# Substitutions in a minibinder against the toxin MazF

The target was the bacterial transcriptional modulator of MazE/toxin MazF.

Target sequence: MKRGDVVLAFYPFSSGIGGSRRPALVVQSDFYNDKLANVVIAQITTTAKNAHDRANIPISIGTPLGRQSGLLHDSVVSCINLATIHGGRIDRIIGCLSPDLMKSVDAGLRIALSL

Starting binder sequence: HDLVDEWLDLSDDEIEARLEIIGRNPTLREQFGDFLRRAAVSDSDDEKVALLAAFLSSAASASPADASADLVISDYEGEHFISLLRELRRARNQ

Nothing was measured experimentally; all structures and effects on binding were computational predictions.

## 1. L36G/V41A/S74A

The L36G/V41A/S74A mutant was expected to be a much weaker binder than the starting design, which remained the parent sequence. Binder L36, V41 and S74 had rested against target L72, I61 and R21, respectively, whereas the mutant could not be placed reliably. Trimming all three side chains may have removed too much contact surface, and glycine may also have loosened binder helix 3.

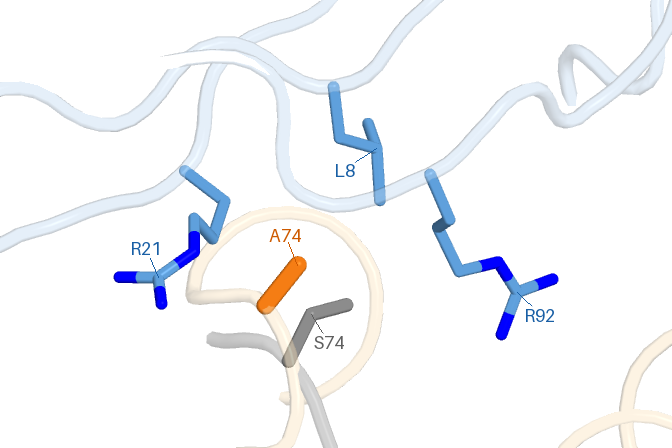
Binder substitution S74A, with the old side chain in gray, the new one in orange and target L8, R21 and R92 in blue. Dashes in these pictures mark polar contacts in a single prediction; some don't hold up in repeat predictions, and the text doesn't count them.

## 2. V41R/Y76K/H80F

V41R/Y76K/H80F was predicted to be severely damaging. In the parent sequence, Y76 lay against target L8, P23 and L72 and hydrogen-bonded to the L72 backbone, while V41 met target I61 and H80 met target L72 and H73. No dependable complex emerged, plausibly because two positive charges had entered largely nonpolar contacts.

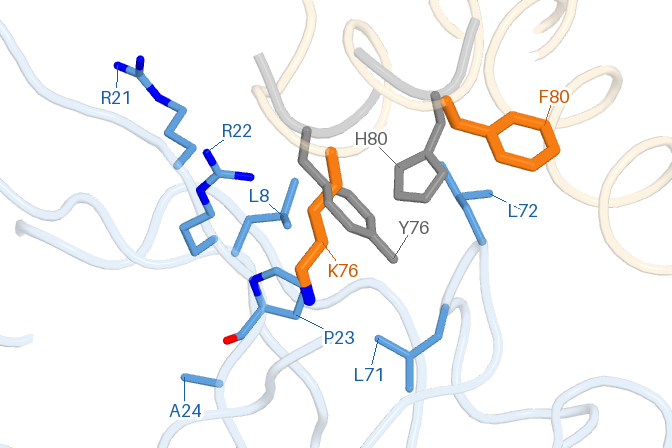
Y76K/H80F superimposed on the parent pose, with target residues including L8, P23 and L72.

## 3. R29N/H80N

A far weaker binder was expected from R29N/H80N, and its binding mode was uncertain. Binder R29 had been close to the like-charged target R92, so a neutral residue could have eased repulsion. Any such benefit may have been outweighed by losing the binder H80 ring from target L72 and H73.

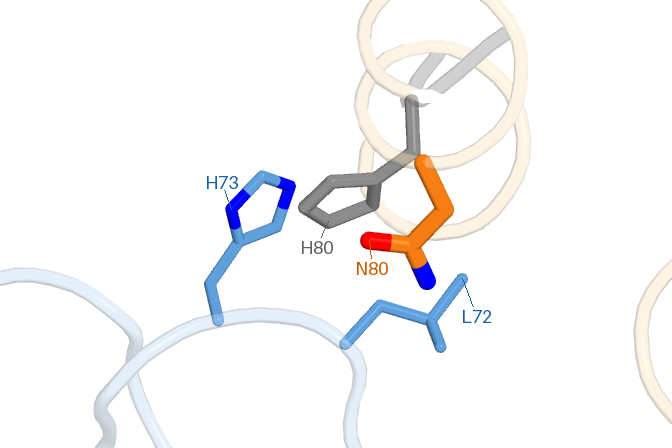
H80N beside target L72 and H73.

## 4. Y76I/E79T

The Y76I/E79T pair was predicted to be highly damaging and gave no reliable pose. Although hydrophobic, isoleucine lacks the broad ring that binder Y76 laid on target L8, P23 and L72, and it has no hydroxyl. Threonine could not reproduce the salt bridge between binder E79 and target R22. Either loss could have been responsible.

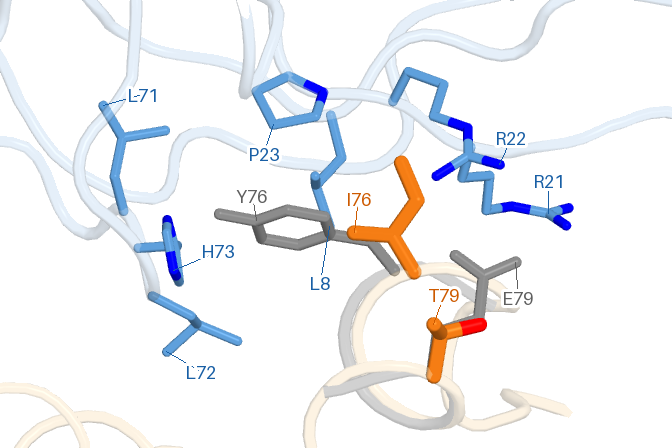
Y76I/E79T overlaid on the parent pose, with target residues including L8, R22, P23 and L72.

## 5. R29E/R37Y/D75G

With R29E/R37Y/D75G, the design was expected to be a much weaker binder. Glutamate offered a complementary charge to target R92, yet no convincing complex was obtained. Binder R37 had only grazed target G70 and L72, while binder D75 had contacted target S20 and hydrogen-bonded to the backbone of target R21. Glycine may have removed that anchor or unsettled binder helix 5.

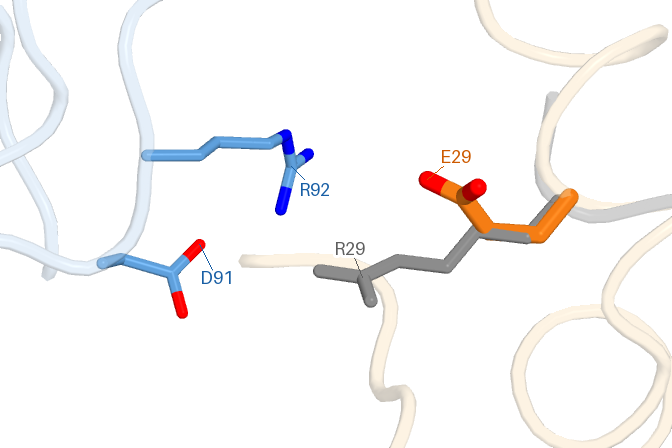
R29E laid onto the parent pose near target D91 and R92.

## 6. A40F/H80V

A40F/H80V was predicted to be strongly damaging. Both original binder residues had touched target L72, and the mutant lacked a well-defined pose. Phenylalanine may have crowded a space suited to alanine, while the short, branched valine was probably a poor replacement for a ring on a helix.

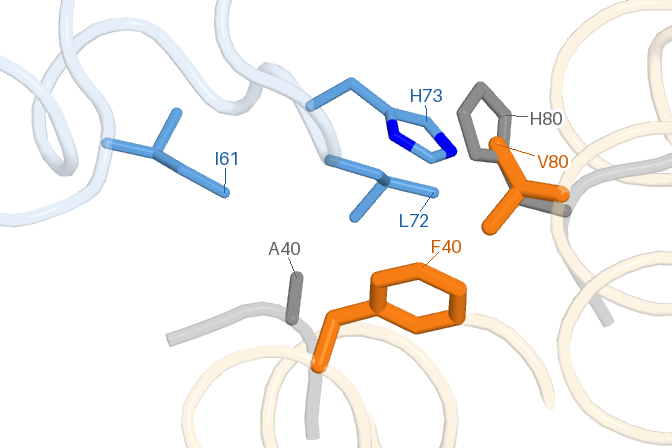
A40F/H80V with target I61, L72 and H73.

## 7. V72S/E77Q

The V72S/E77Q mutant was expected to be a far weaker binder than the parent sequence. Binder V72 had made only marginal contact with target R92, whereas binder E77 had formed a salt bridge with it. New contacts could not be assigned, but loss of the negative charge seemed the likelier cause, since glutamine otherwise closely resembles glutamate.

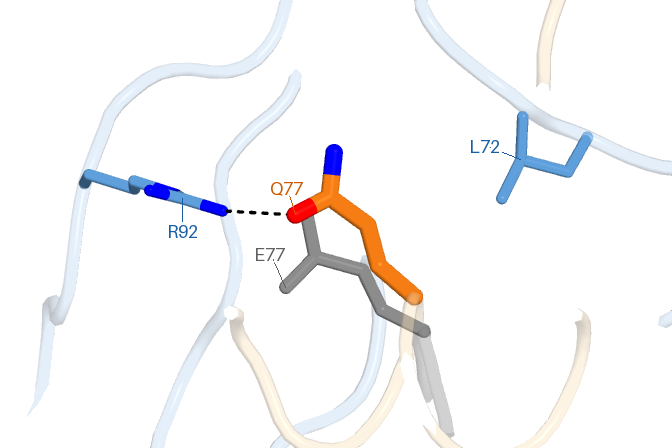
E77Q next to target L72 and R92.

## 8. L36D/A40R/V41L

Combining L36D/A40R/V41L was predicted to be very damaging. These binder positions had formed a nonpolar face of helix 3 against target L72 and I61. The mutant had no trustworthy placement, possibly because burying aspartate and a bulky arginine beside a leucine cost too much in lost hydration.

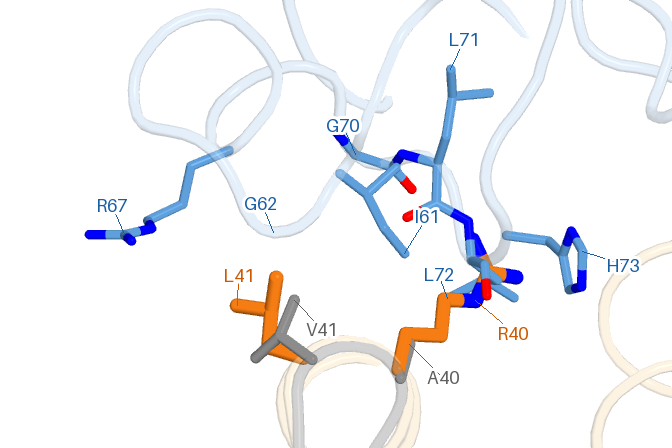
A40R/V41L superimposed on the parent pose, with target residues including I61, R67 and L72.

## 9. A40N/E77I

A40N/E77I was expected to yield a much weaker binder, and its orientation on the target was unresolved. Asparagine introduced a larger, polar group where binder A40 had met target L72, and isoleucine removed the charge that paired binder E77 with target R92. Each substitution appeared mismatched to its surroundings, although their effects were not separated.

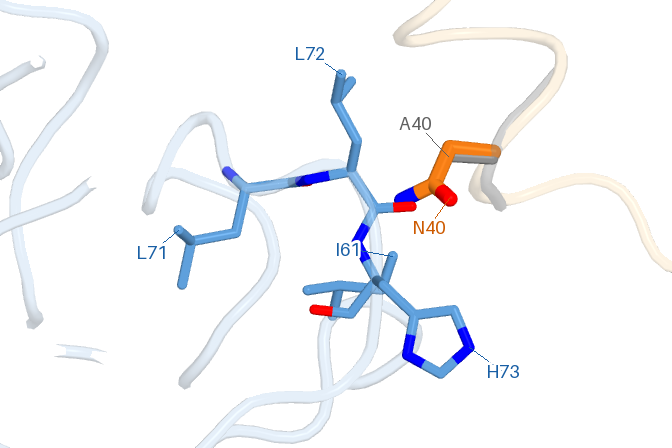
A40N overlaid on the parent pose near target I61, L71, L72 and H73.

## 10. D75N/E77D

The substitutions D75N/E77D were predicted to be severely damaging, leaving no credible pose despite their conservative chemistry. Asparagine neutralized binder D75 beside target S20 and R21. Aspartate kept the charge of binder E77 but, being one methylene shorter, may have fallen short of target R92.

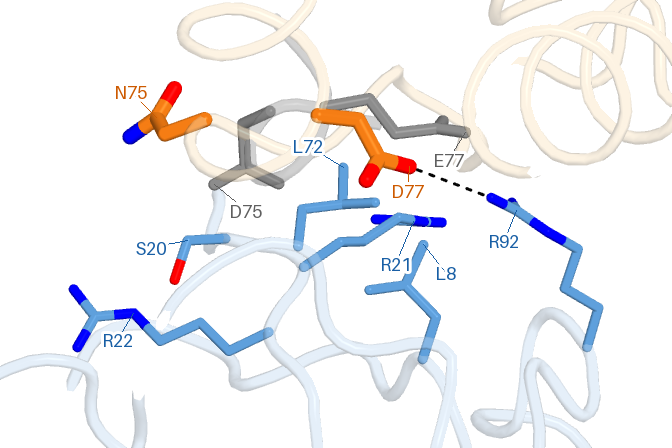
D75N/E77D with target residues including S20, R21 and R92.

## 11. R37L/E79K/H80Q

R37L/E79K/H80Q was expected to make a far weaker binder. Lysine reversed the charge that binder E79 had presented to target R22, potentially turning a salt bridge into repulsion. The mutant, which could not be positioned with confidence, also lacked the H80 ring and the R37 side chain that had brushed target G70 and L72.

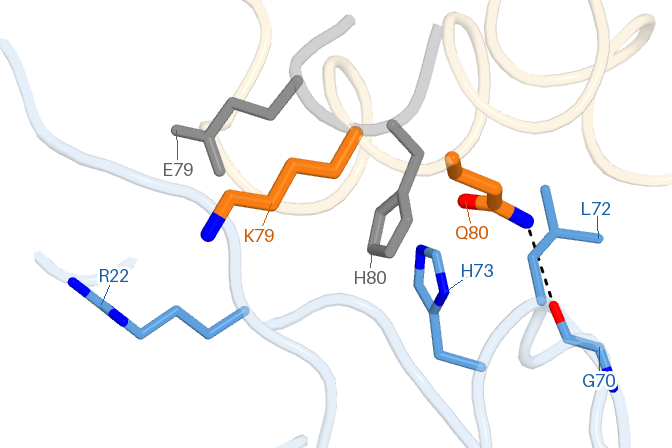
E79K/H80Q with target R22, G70, L72 and H73.

## 12. S74Y/E77D

A strongly damaging effect was predicted for S74Y/E77D, and the bound arrangement was unclear. Tyrosine may have been too large where binder S74 had sat against target R21. This second unfavorable mutant containing E77D was consistent with a need for glutamate's reach toward target R92, although neither isolated that substitution.

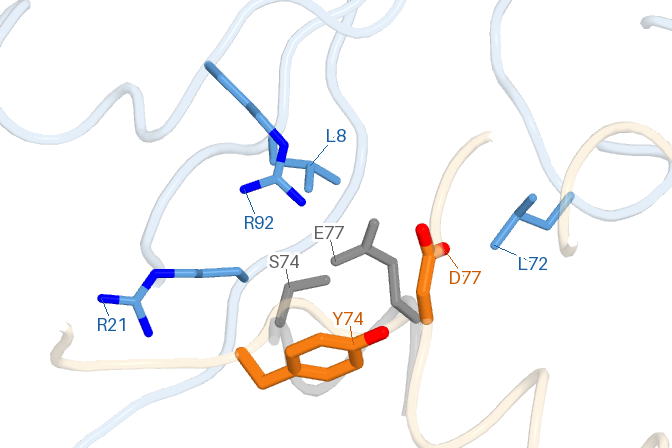
S74Y/E77D laid onto the parent pose with target L8, R21, L72 and R92.

## 13. V72A/S74D

The V72A/S74D mutant was expected to be a much weaker binder, so the starting design was still the parent sequence. Binder V72 had skimmed target R92 and binder S74 had abutted target R21; no reliable contacts were available for their replacements. The old contacts did not explain the result, since aspartate might have been attracted to either arginine.

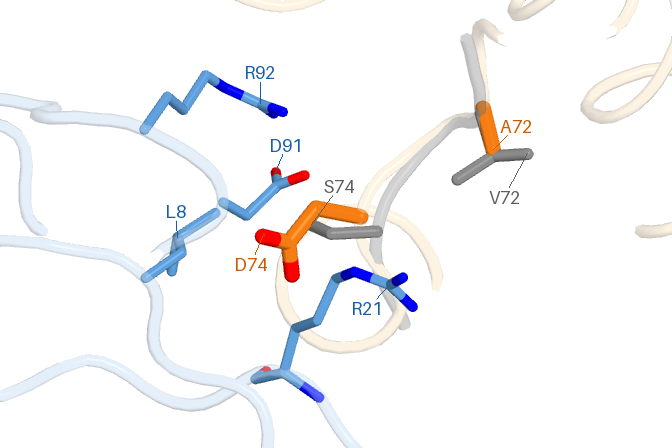
V72A/S74D superimposed on the parent pose with target L8, R21, D91 and R92.

## 14. I73V/H80Y

I73V/H80Y was predicted to be advantageous, and this mutant became the parent sequence. Binder position 73 had no persistent target contact before or after. Binder H80 had touched target L72 and H73, whereas Y80 rested on L72 alone. The larger ring may have covered that leucine better, although an effect of valine on the binder loop could not be excluded.

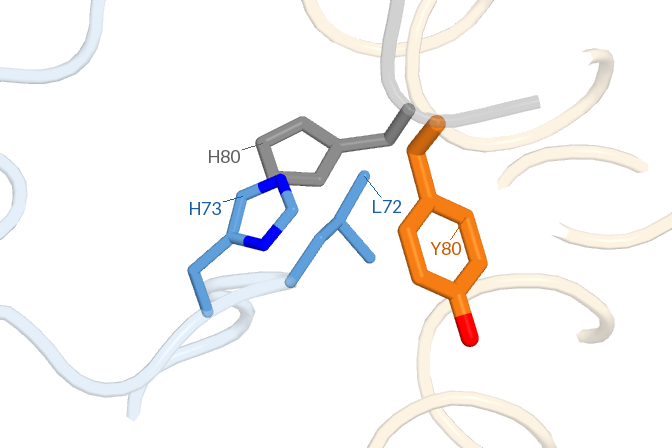
H80Y beside target L72 and H73.

## 15. A54D/S63D/V72S

Adding A54D/S63D/V72S was expected to give a stronger binder, and all three substitutions were carried forward. Binder positions 54 and 63 made no lasting target contact in either form. Where V72 had scarcely reached target R21 in the parent sequence, S72 hydrogen-bonded to it. The binder also gained a backbone hydrogen bond from V73 to target R21 and packing between R29 and target R92.

Better engagement of target R21 was a plausible explanation, though the two aspartates may have helped by making the binder more negative. The result also suggested that E77Q had been the harmful part of mutant 7, albeit in a different background.

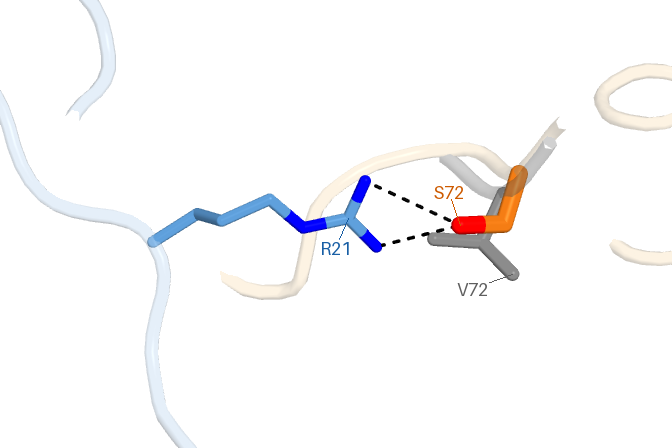
V72S next to target R21.

## 16. L36A/D75E

The L36A/D75E pair was predicted to be advantageous and was retained. Binder A36 still touched target L72, showing that this contact did not require a large side chain. Binder E75 lost the hydrogen bond that D75 had made to target S20 in the parent sequence, but kept the packing there and the hydrogen bond to the target R21 backbone. It added a salt bridge with R21, while binder E77 gained contact with target L72. Glutamate's extra reach may have driven the improvement, but L36A could also have contributed.

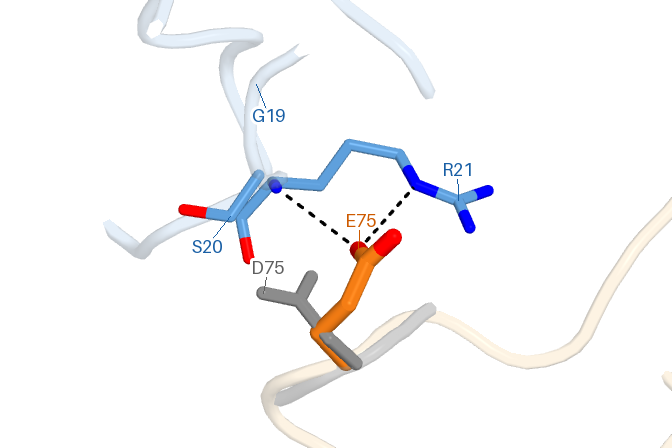
D75E with target G19, S20 and R21.

## Final design and interface preferences

The best design carried L36A/A54D/S63D/V72S/I73V/D75E/H80Y. It was expected to be a much stronger binder than the starting design, and its interface was modelled with confidence.

Final binder sequence: HDLVDEWLDLSDDEIEARLEIIGRNPTLREQFGDFARRAAVSDSDDEKVALLADFLSSAASADPADASADLSVSEYEGEYFISLLRELRRARNQ

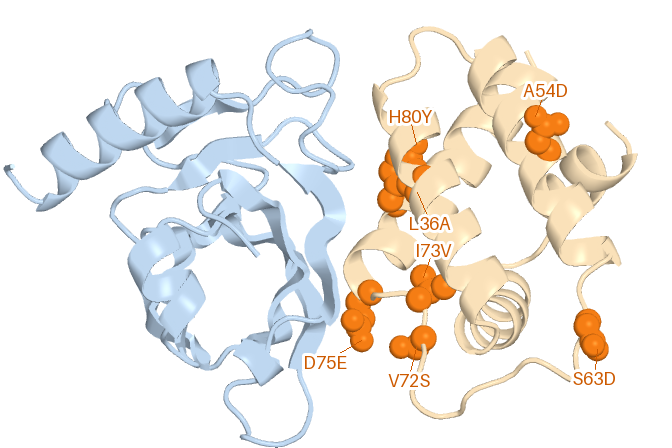
The final complex, with the target in pale blue, the binder in pale orange and side chains differing from the start as orange spheres.

The predictions favored a binder that surrounded target L72 with small nonpolar residues, A36 and A40, and aromatic ones, Y76 and Y80. Binder Y76 also covered target L8 and P23 and hydrogen-bonded to the L72 backbone. Binder V41 extended the interface to target I61 and R67, and binder R37 to target G70 and I94.

Around this patch, the predictions favored one glutamate for each of three arginines: binder E75, E77 and E79 paired with target R21, R92 and R22, respectively. Target R21 was further held by the binder loop, through the small polar S72 and S74 and the backbone of V73.

Because every mutant combined substitutions, the preferences at single positions remained inferences. The predictions disfavored combinations that replaced binder Y76, put charged or bulky groups on the nonpolar face of helix 3, enlarged S74, or left position 80 without a ring. They likewise argued against shortening binder E77 or removing the negative charge at binder positions 75, 77 or 79.